The site on bacterial tRNA-specific adenosine deaminase posed a problem of mixed chemistry: a binder had to cover exposed leucine, isoleucine and tyrosine side chains while accommodating the positive and negative charges around them. All structures and binding outcomes described here were computational predictions, and none was measured.

Target sequence: MPRDENDLPDPDESHGHSGEGENEDEIFFDSRFMEEALRLARKAGAKEEVPVGAIIVREGQIIARAYNQVELLKDATAHAEMIALTQAQEAVGDWRLTDCTLYVTKEPCPMCAGAIVHTRLRRVVFGIGDPKAGALGGAFNLLDLKGLNHTCLVTPGFRAEESLSLLRQFFKERRG

Starting minibinder, 71 residues: QYQLTDEEVARYSRLSPAFRSLLEDSQEAAAELRADPGGPDAPADRAQIKVNERRMLRIMRIDEAIRRARQ

A model of the two together, with the target as the first chain:
């Protein structure tokens, strides 16, 4: 909970796809896409993975769908975002994702935020923030680094309570 | 261009939970493509199949390298 407006994450860059003056259609599309990311997070949880889901959308179309697979693949880098970015680059046929939006149920960590910058992703919409390890405003904001020649639009906290509920349930079940 | 044989698929599905899970996800995506080849999810399904195939091949290559090193 921010104590003043300087504590708020920066939800949008001025270069945003219709971020200013957004209407009911924009919110409706974001909500539909986050719904699919939440479904993937539940799939991860059912496979005993930390319940994080991600999709990537280009021109209104889902081109990547992924969920956390760290334990399954025995790969500490197999985060939902990393797998989704790989799928999106395959789908586009280019490492540059300049017209793509990532929807992810949890704030990206430093690794995933770095990958978002590397791929030139246009926009990230994330659910629950991560005050300990979140790299897009939670613990720090990677986009504040001097020398980056890429800007990314960020919409934080979108449907965060649903993401939080999945995470709380997952860790409660594993500890008890 | 390497293609997994039916024997390799059967073998690694038994030996590797990771391989099996990637295969299951790919089979789900393929079924969606057959049901609706022009559907709104087709690009994601095709991408998932290709990316999963690459990971499955990597699992097999690593296993073969380990077996060869033990000879």
């Amino acid at each position: 909970m921010p104590r003043d407006e300087n504590d708020l994450p920066d939800p949008d860059e001025s270069h945003g796809h219709s971020g200013e003056g957004e209407n009911e259609d924009e919110i409706f599309f974001d909500s539909r896409f986050m719904e699919e990311a939440l479904r993937l997070a539940r799939k991860a949880g059912a496979k005993e993975e930390v319940p994080v889901g991600a999709i990537i959308v280009r021109e209104g179309q889902i081109i990547a769908r992924a969920y956390n697979q760290v334990e399954l693949l025995k790969d500490a880098t197999a985060h939902a975002e990393m797998i989704a970015l790989t799928q999106a680059q395959e789908a586009v046929g280019d490492w540059r994702l300049t017209d793509c939006t990532l929807y992810v149920t949890k704030e990206p960590c430093p690794m995933c935020a770095g990958a978002i910058v590397h791929t030139r992703l246009r926009r990230v919409v994330f659910g629950i923030g991560d005050p300990k390890a979140g790299a897009l405003g939670g613990a720090f904001n990677l986009l504040d680094l001097k020398g980056l020649n890429h800007t990314c639009l960020v919409t934080p906290g979108f449907r965060a309570e649903e993401s939080l509920s999945l995470l709380r349930q997952f860790f409660k079940e594993r500890r008890g | 261009q390497y293609q997994l044989t039916d024997e390799e698929v059967a073998r690694y599905s038994r030996l590797s939970p990771a391989f099996r899970s990637l295969l299951e996800d790919s089979q789900e995506a393929a079924a969606e493509l057959r049901a609706d080849p022009g559907g709104p999810d087709a690009p994601a399904d095709r991408a998932q199949i290709k990316v999963n195939e690459r990971r499955m091949l990597r699992i097999m290559r690593i296993d073969e390298a380990i077996r060869r090193a033990r000879q």

The binder engaged the site through two helices. On helix 2, Ala18 and Leu22 lay against target Leu73, while Asp25 and Glu28 paired with target Lys43. Helix 3 ran from the target strand bearing Ile62 to Arg65 across to the target helix bearing Gln87 and Glu90. Each mutant was made from, and compared with, the reference, meaning the best design up to that point.

The mutant A18E+A47L ranked far lower than the starting design. Binder Ala18 had rested on target Leu73, and binder Ala47 on target Gln87 and Ala91, but the mutant could not be placed reliably. A charge beside a hydrophobic side chain or extra bulk against the target helix could each have been responsible.

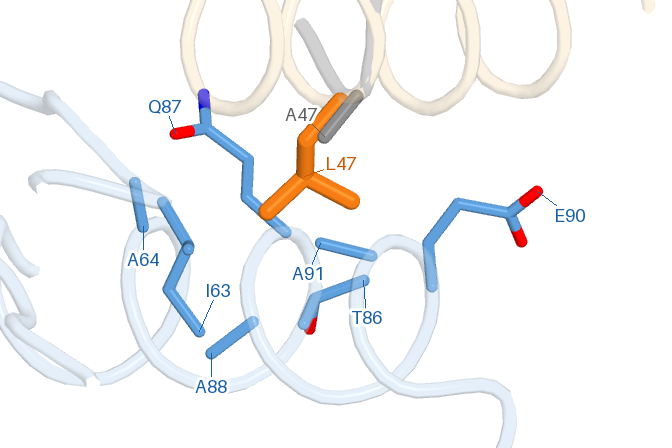
A47L overlaid on the reference pose near target Gln87, Glu90 and Ala91, with the old side chain in gray, the new one in orange and target residues in blue. These views use one predicted model apiece and draw its polar contacts as dashes; the text goes by what most predictions agree on, which may be fewer bonds.

P43I was predicted to boost binding greatly and became the reference. In binder helix 3, proline had contacted target Gln61 and Ile63, whereas isoleucine contacted only Ile63. The gain therefore did not come from reaching more residues. A branched hydrophobic side chain may have fitted Ile63 better, or removing proline may have relaxed the local backbone.

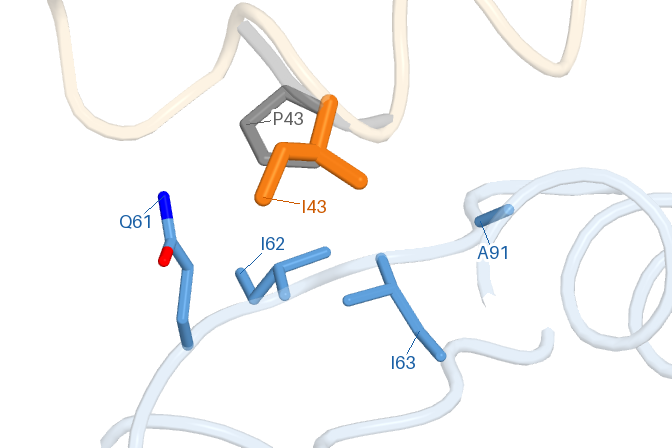
P43I beside target Gln61, Ile62, Ile63 and Ala91.

For I43P+R55L, the predicted effect was negative. The restored proline met target Gln61 instead of Ile63. Farther along helix 3, Arg55 had lain against target Leu73 and formed a salt bridge with target Asp75, while leucine found no lasting partner. Undoing P43I could by itself have accounted for the decline, leaving the cost of R55L uncertain.

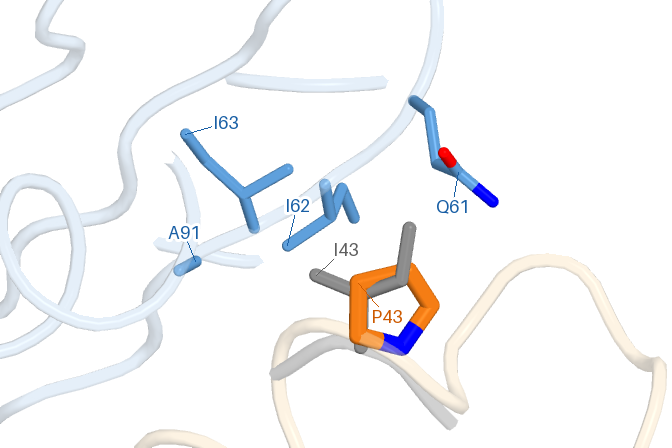
I43P with target Gln61, Ile62, Ile63 and Ala91.

P17M+A18M+K50R was far inferior by the score. In the reference, binder Pro17 grazed Leu72 and binder Ala18 sat against Leu73 in a target loop, while binder Lys50 paired with target Glu90. No dependable arrangement emerged for the mutant. The long methionines may have crowded the loop, although their effect could not be separated from that of K50R, which kept the positive charge.

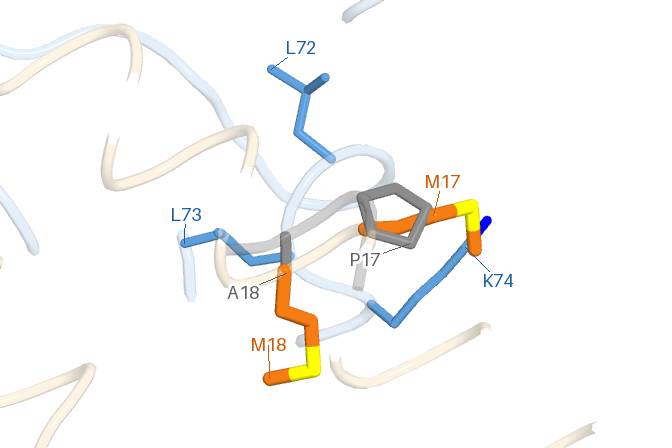
A18M and P17M next to target Leu72, Leu73 and Lys74.

A44V alone was predicted to diminish binding sharply. Binder Ala44 had nestled against Ile62, Ile63 and Ala64 of the target strand; valine contacted Ile63 and Arg65 there. Along the same binder helix, Ala47 lost target Gln87, and Arg55 lost target Leu73 and Asp75. These distant losses suggested that the space suited little more than a methyl group and that a branched side chain displaced the helix.

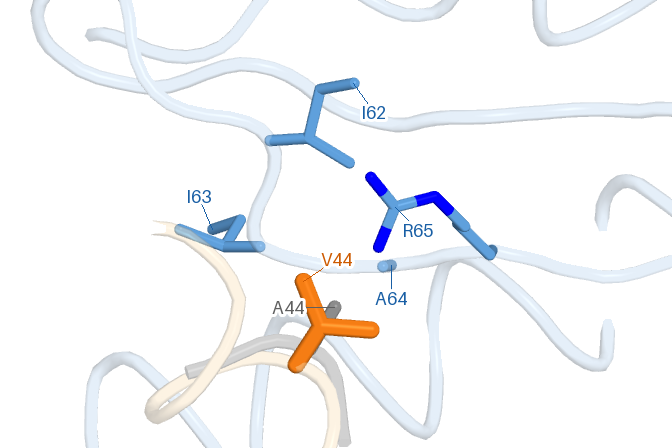
A44V against target Ile62, Ile63, Ala64 and Arg65.

Q48N+K50N+R55M ranked about level with the reference and was not carried forward. Binder Asn50 replaced the salt bridge to target Glu90 with a hydrogen bond, and binder Met55 gave up target Asp75 and only brushed Leu73. Position 48 remained marginal, and binder Ala47 lost target Ala91. The salt bridges from positions 50 and 55 thus appeared dispensable, at least in this combination.

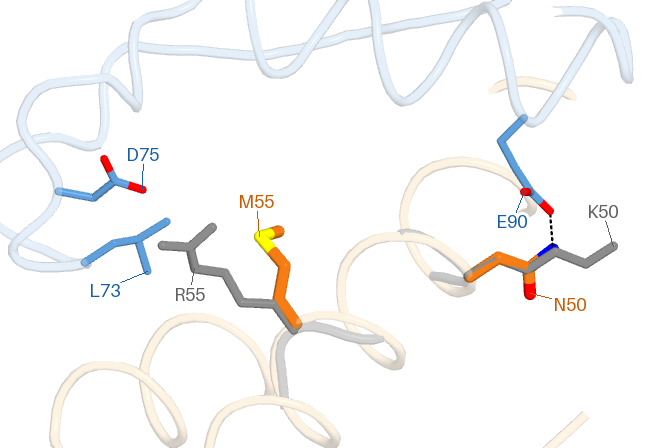
K50N and R55M with target Leu73, Asp75 and Glu90.

The mutant L22Y+E24Y+D45S ranked lower. Binder Tyr22 kept leucine's contact with target Leu73, Tyr24 stayed at the fringe of target Lys47, and Ser45 turned a faint contact with target Arg65 into a hydrogen bond. Binder Ser21 and Asp25 gained hydrogen bonds to target Gln69, but binder Arg55 lost its hold on target Leu73 and Asp75. This mixture of gains and losses did not clearly explain the decline.

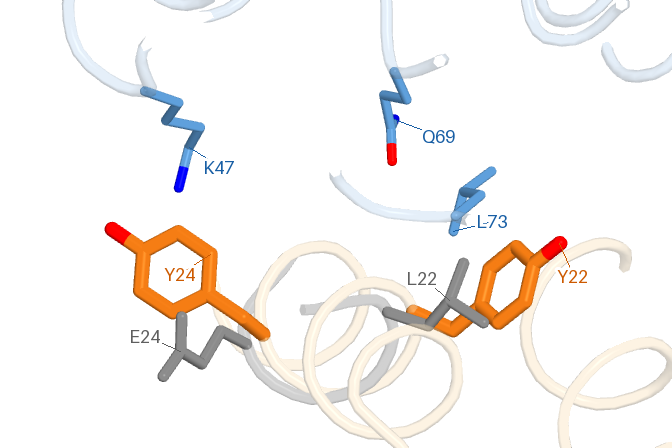
L22Y and E24Y near target Lys47, Gln69 and Leu73.

A18L+S21V+D41H was predicted to diminish binding. Binder Leu18 still met target Leu73, and Val21 settled against target Leu72 and Leu73, but binder Leu22 lost that patch and Asp25 lost its salt bridge to target Lys43. On helix 3, His41 stayed against target Arg65 without aspartate's charge pairing. The enlarged helix 2 residues may have displaced existing contacts, although no single change was isolated.

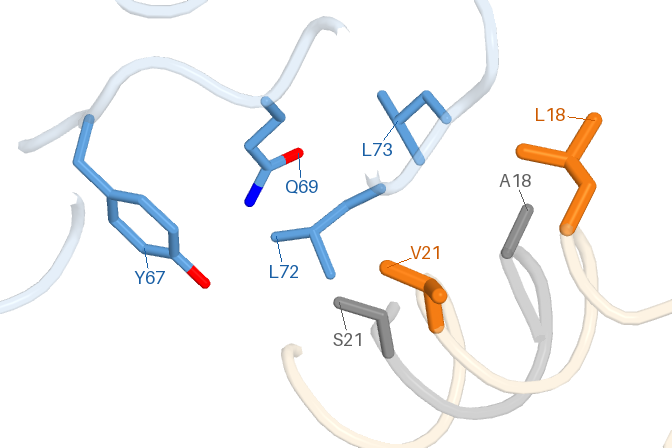
S21V and A18L facing target Tyr67, Gln69, Leu72 and Leu73.

The predicted effect of D25M+E28D+R55E was strongly negative, and the model gave no trustworthy complex. Binder Asp25 and Glu28 had both paired with target Lys43, with Asp25 also hydrogen bonding to target Tyr67. The changes removed one of these acids, shortened the other and put a negative charge where binder Arg55 had faced target Asp75. Poorer charge matching on both helices was a plausible cause.

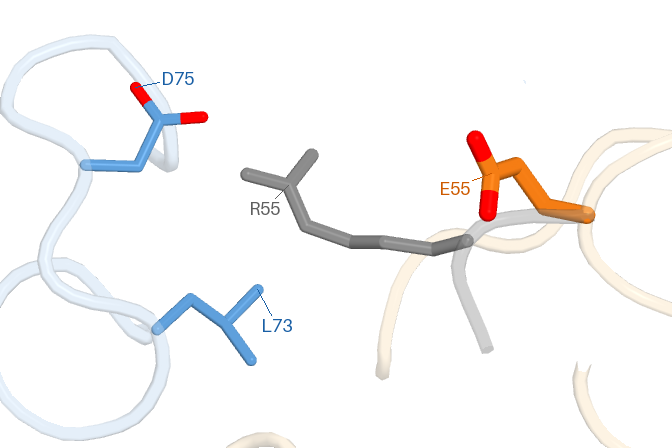
R55E superimposed on the reference pose beside target Leu73 and Asp75.

L22S+E32D+A44I ranked far below the reference, with no reliable placement on the target. Serine removed the hydrophobic side chain that binder position 22 had presented to target Leu73, while binder Glu32 had had no stable contact to lose. Isoleucine brought even more bulk to position 44 than valine had, making crowding at the target strand a likely contributor.

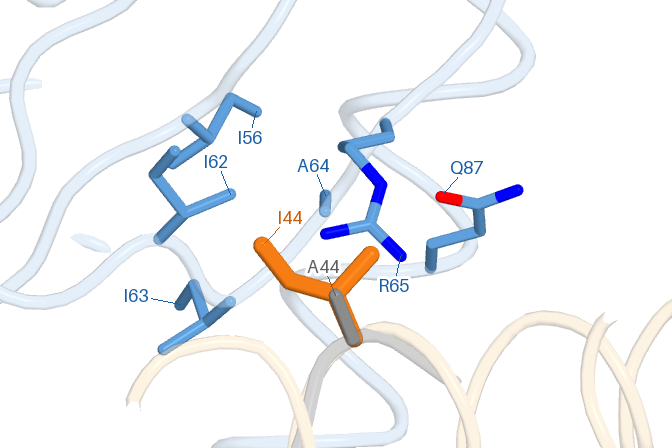
A44I overlaid on the reference pose among target Ile56, Ile62 to Arg65 and Gln87.

Q48I had an essentially neutral predicted effect, and the reference was retained. Binder Gln48 had only skimmed target Gln87, and isoleucine made similarly light contact with target Arg65 and Gln87. Elsewhere, binder Arg55 ceased to lie against target Leu73. Position 48 seemed too peripheral for added hydrophobicity to matter much.

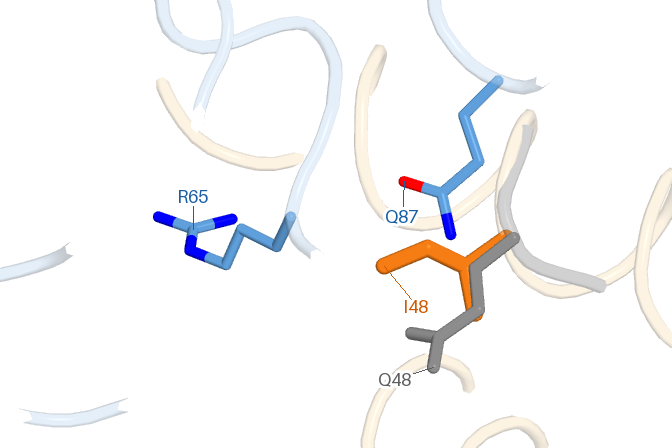
Q48I with target Arg65 and Gln87.

I43P+A44V+A69Q was greatly inferior by the score, and its binding geometry was unresolved. Binder Ile43 and Ala44 had together covered the target strand around Ile63, and both proline at 43 and valine at 44 had already compared poorly in single changes. They probably explained the result, since binder Ala69 had made no persistent contact with the target.

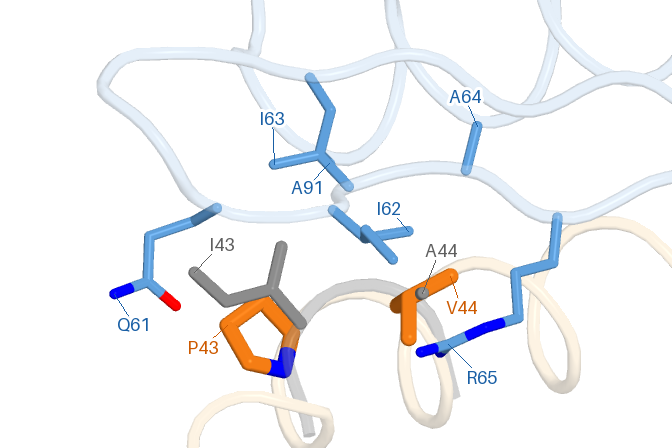
A44V and I43P alongside target Gln61 to Arg65 and Ala91.

S21F+Q48K ranked higher, and both changes passed into the reference. Binder Ser21 had scarcely reached target Tyr67 and Leu72, whereas phenylalanine spread across target Lys47, Tyr67, Gln69, Leu72 and Leu73. Binder Lys48 came close to the like charge of target Lys43, and binder Asp25 lost its interactions with target Lys43 and Tyr67. Burial of the aromatic ring probably outweighed these apparent costs, although S21F was not tested alone.

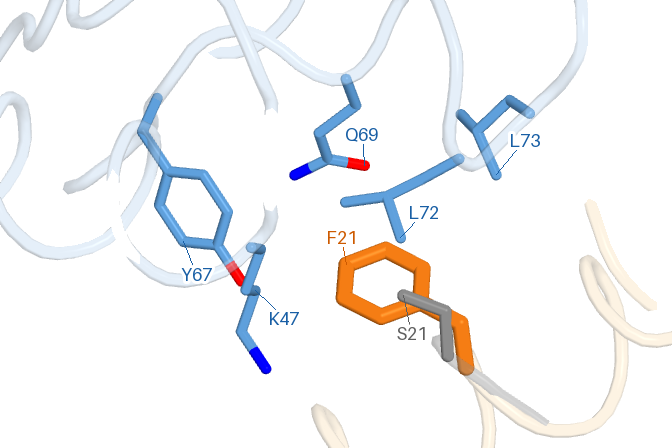
S21F among target Lys47, Tyr67, Gln69, Leu72 and Leu73.

D41L+K48I+D63Y was superior by the score and became the reference. Binder Leu41 exchanged a salt bridge with target Arg65 for nonpolar packing, while binder Glu32 and Asp45 took up salt bridges to that arginine. Ile48 removed the positive charge near target Lys43, and binder Asp25 regained its hydrogen bond to target Tyr67, though Ala47 lost target Glu90 and Ala91. Binder position 63 had no stable target contact before or after. Relief of repulsion and better surroundings for Arg65 were both plausible contributors.

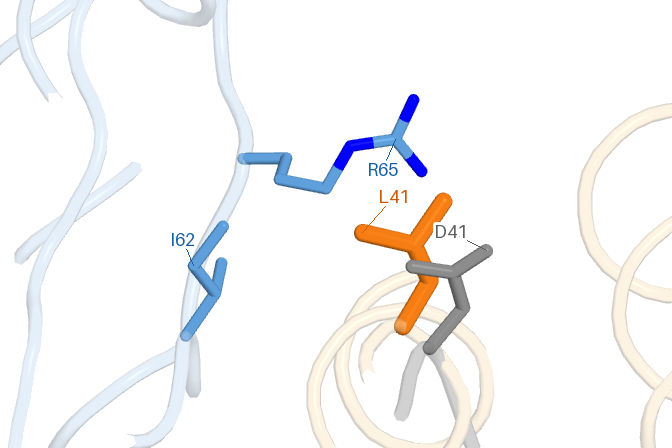
D41L next to target Ile62 and Arg65.

F21L+L41W+A44M was predicted to diminish binding severely, and no credible pose was obtained. The changes removed the binder's aromatic ring from the patch around target Tyr67 and enlarged both residues that had lain against target Arg65. Methionine at 44 fitted the earlier pattern of crowding at the strand, but any of the three changes could have contributed.

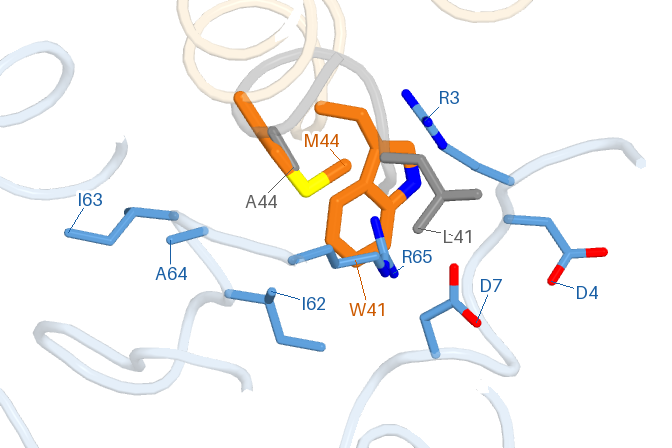
A44M and L41W with target Ile62 to Arg65, Arg3, Asp4 and Asp7.

The best design overall was the one produced by D41L+K48I+D63Y. It differed from the start by S21F+D41L+P43I+Q48I+D63Y, ranked far higher and had a confidently predicted interface.

Final sequence: QYQLTDEEVARYSRLSPAFRFLLEDSQEAAAELRADPGGPLAIADRAIIKVNERRMLRIMRIYEAIRRARQ

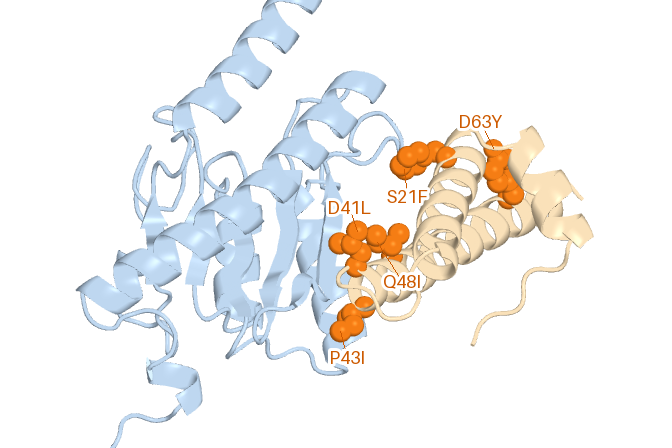
The final complex, with the target in pale blue, the binder in pale orange and side chains that differ from the start as orange spheres.

Taken together, the predictions favored hydrophobic side chains of well-matched size at two patches. At the target strand, the clearest preferences were isoleucine over proline at binder position 43 and alanine at 44, with Leu41 accommodated against target Arg65. At the patch formed by target Tyr67, Leu72 and Leu73, the favored binder carried an aromatic Phe21 flanked by Ala18 and Leu22. Binder Ala47 and Val51 covered the target helix around Gln87.

Around this packing, the favored design offered complementary polar groups: binder Glu28 for target Lys43, Asp25 for target Tyr67, Glu32 and Asp45 for target Arg65, Lys50 and Arg54 for target Glu90, and Arg55 for target Asp75. Positions 50 and 55 tolerated neutral replacements in one combination, and position 48 accepted glutamine or isoleucine. The predictions argued most directly against proline at 43 and added bulk at 44. On the weaker evidence of combined changes, they also disfavored enlarging Ala18 or Ala47, and weakening the acidic pair near target Lys43 while placing an acid opposite target Asp75.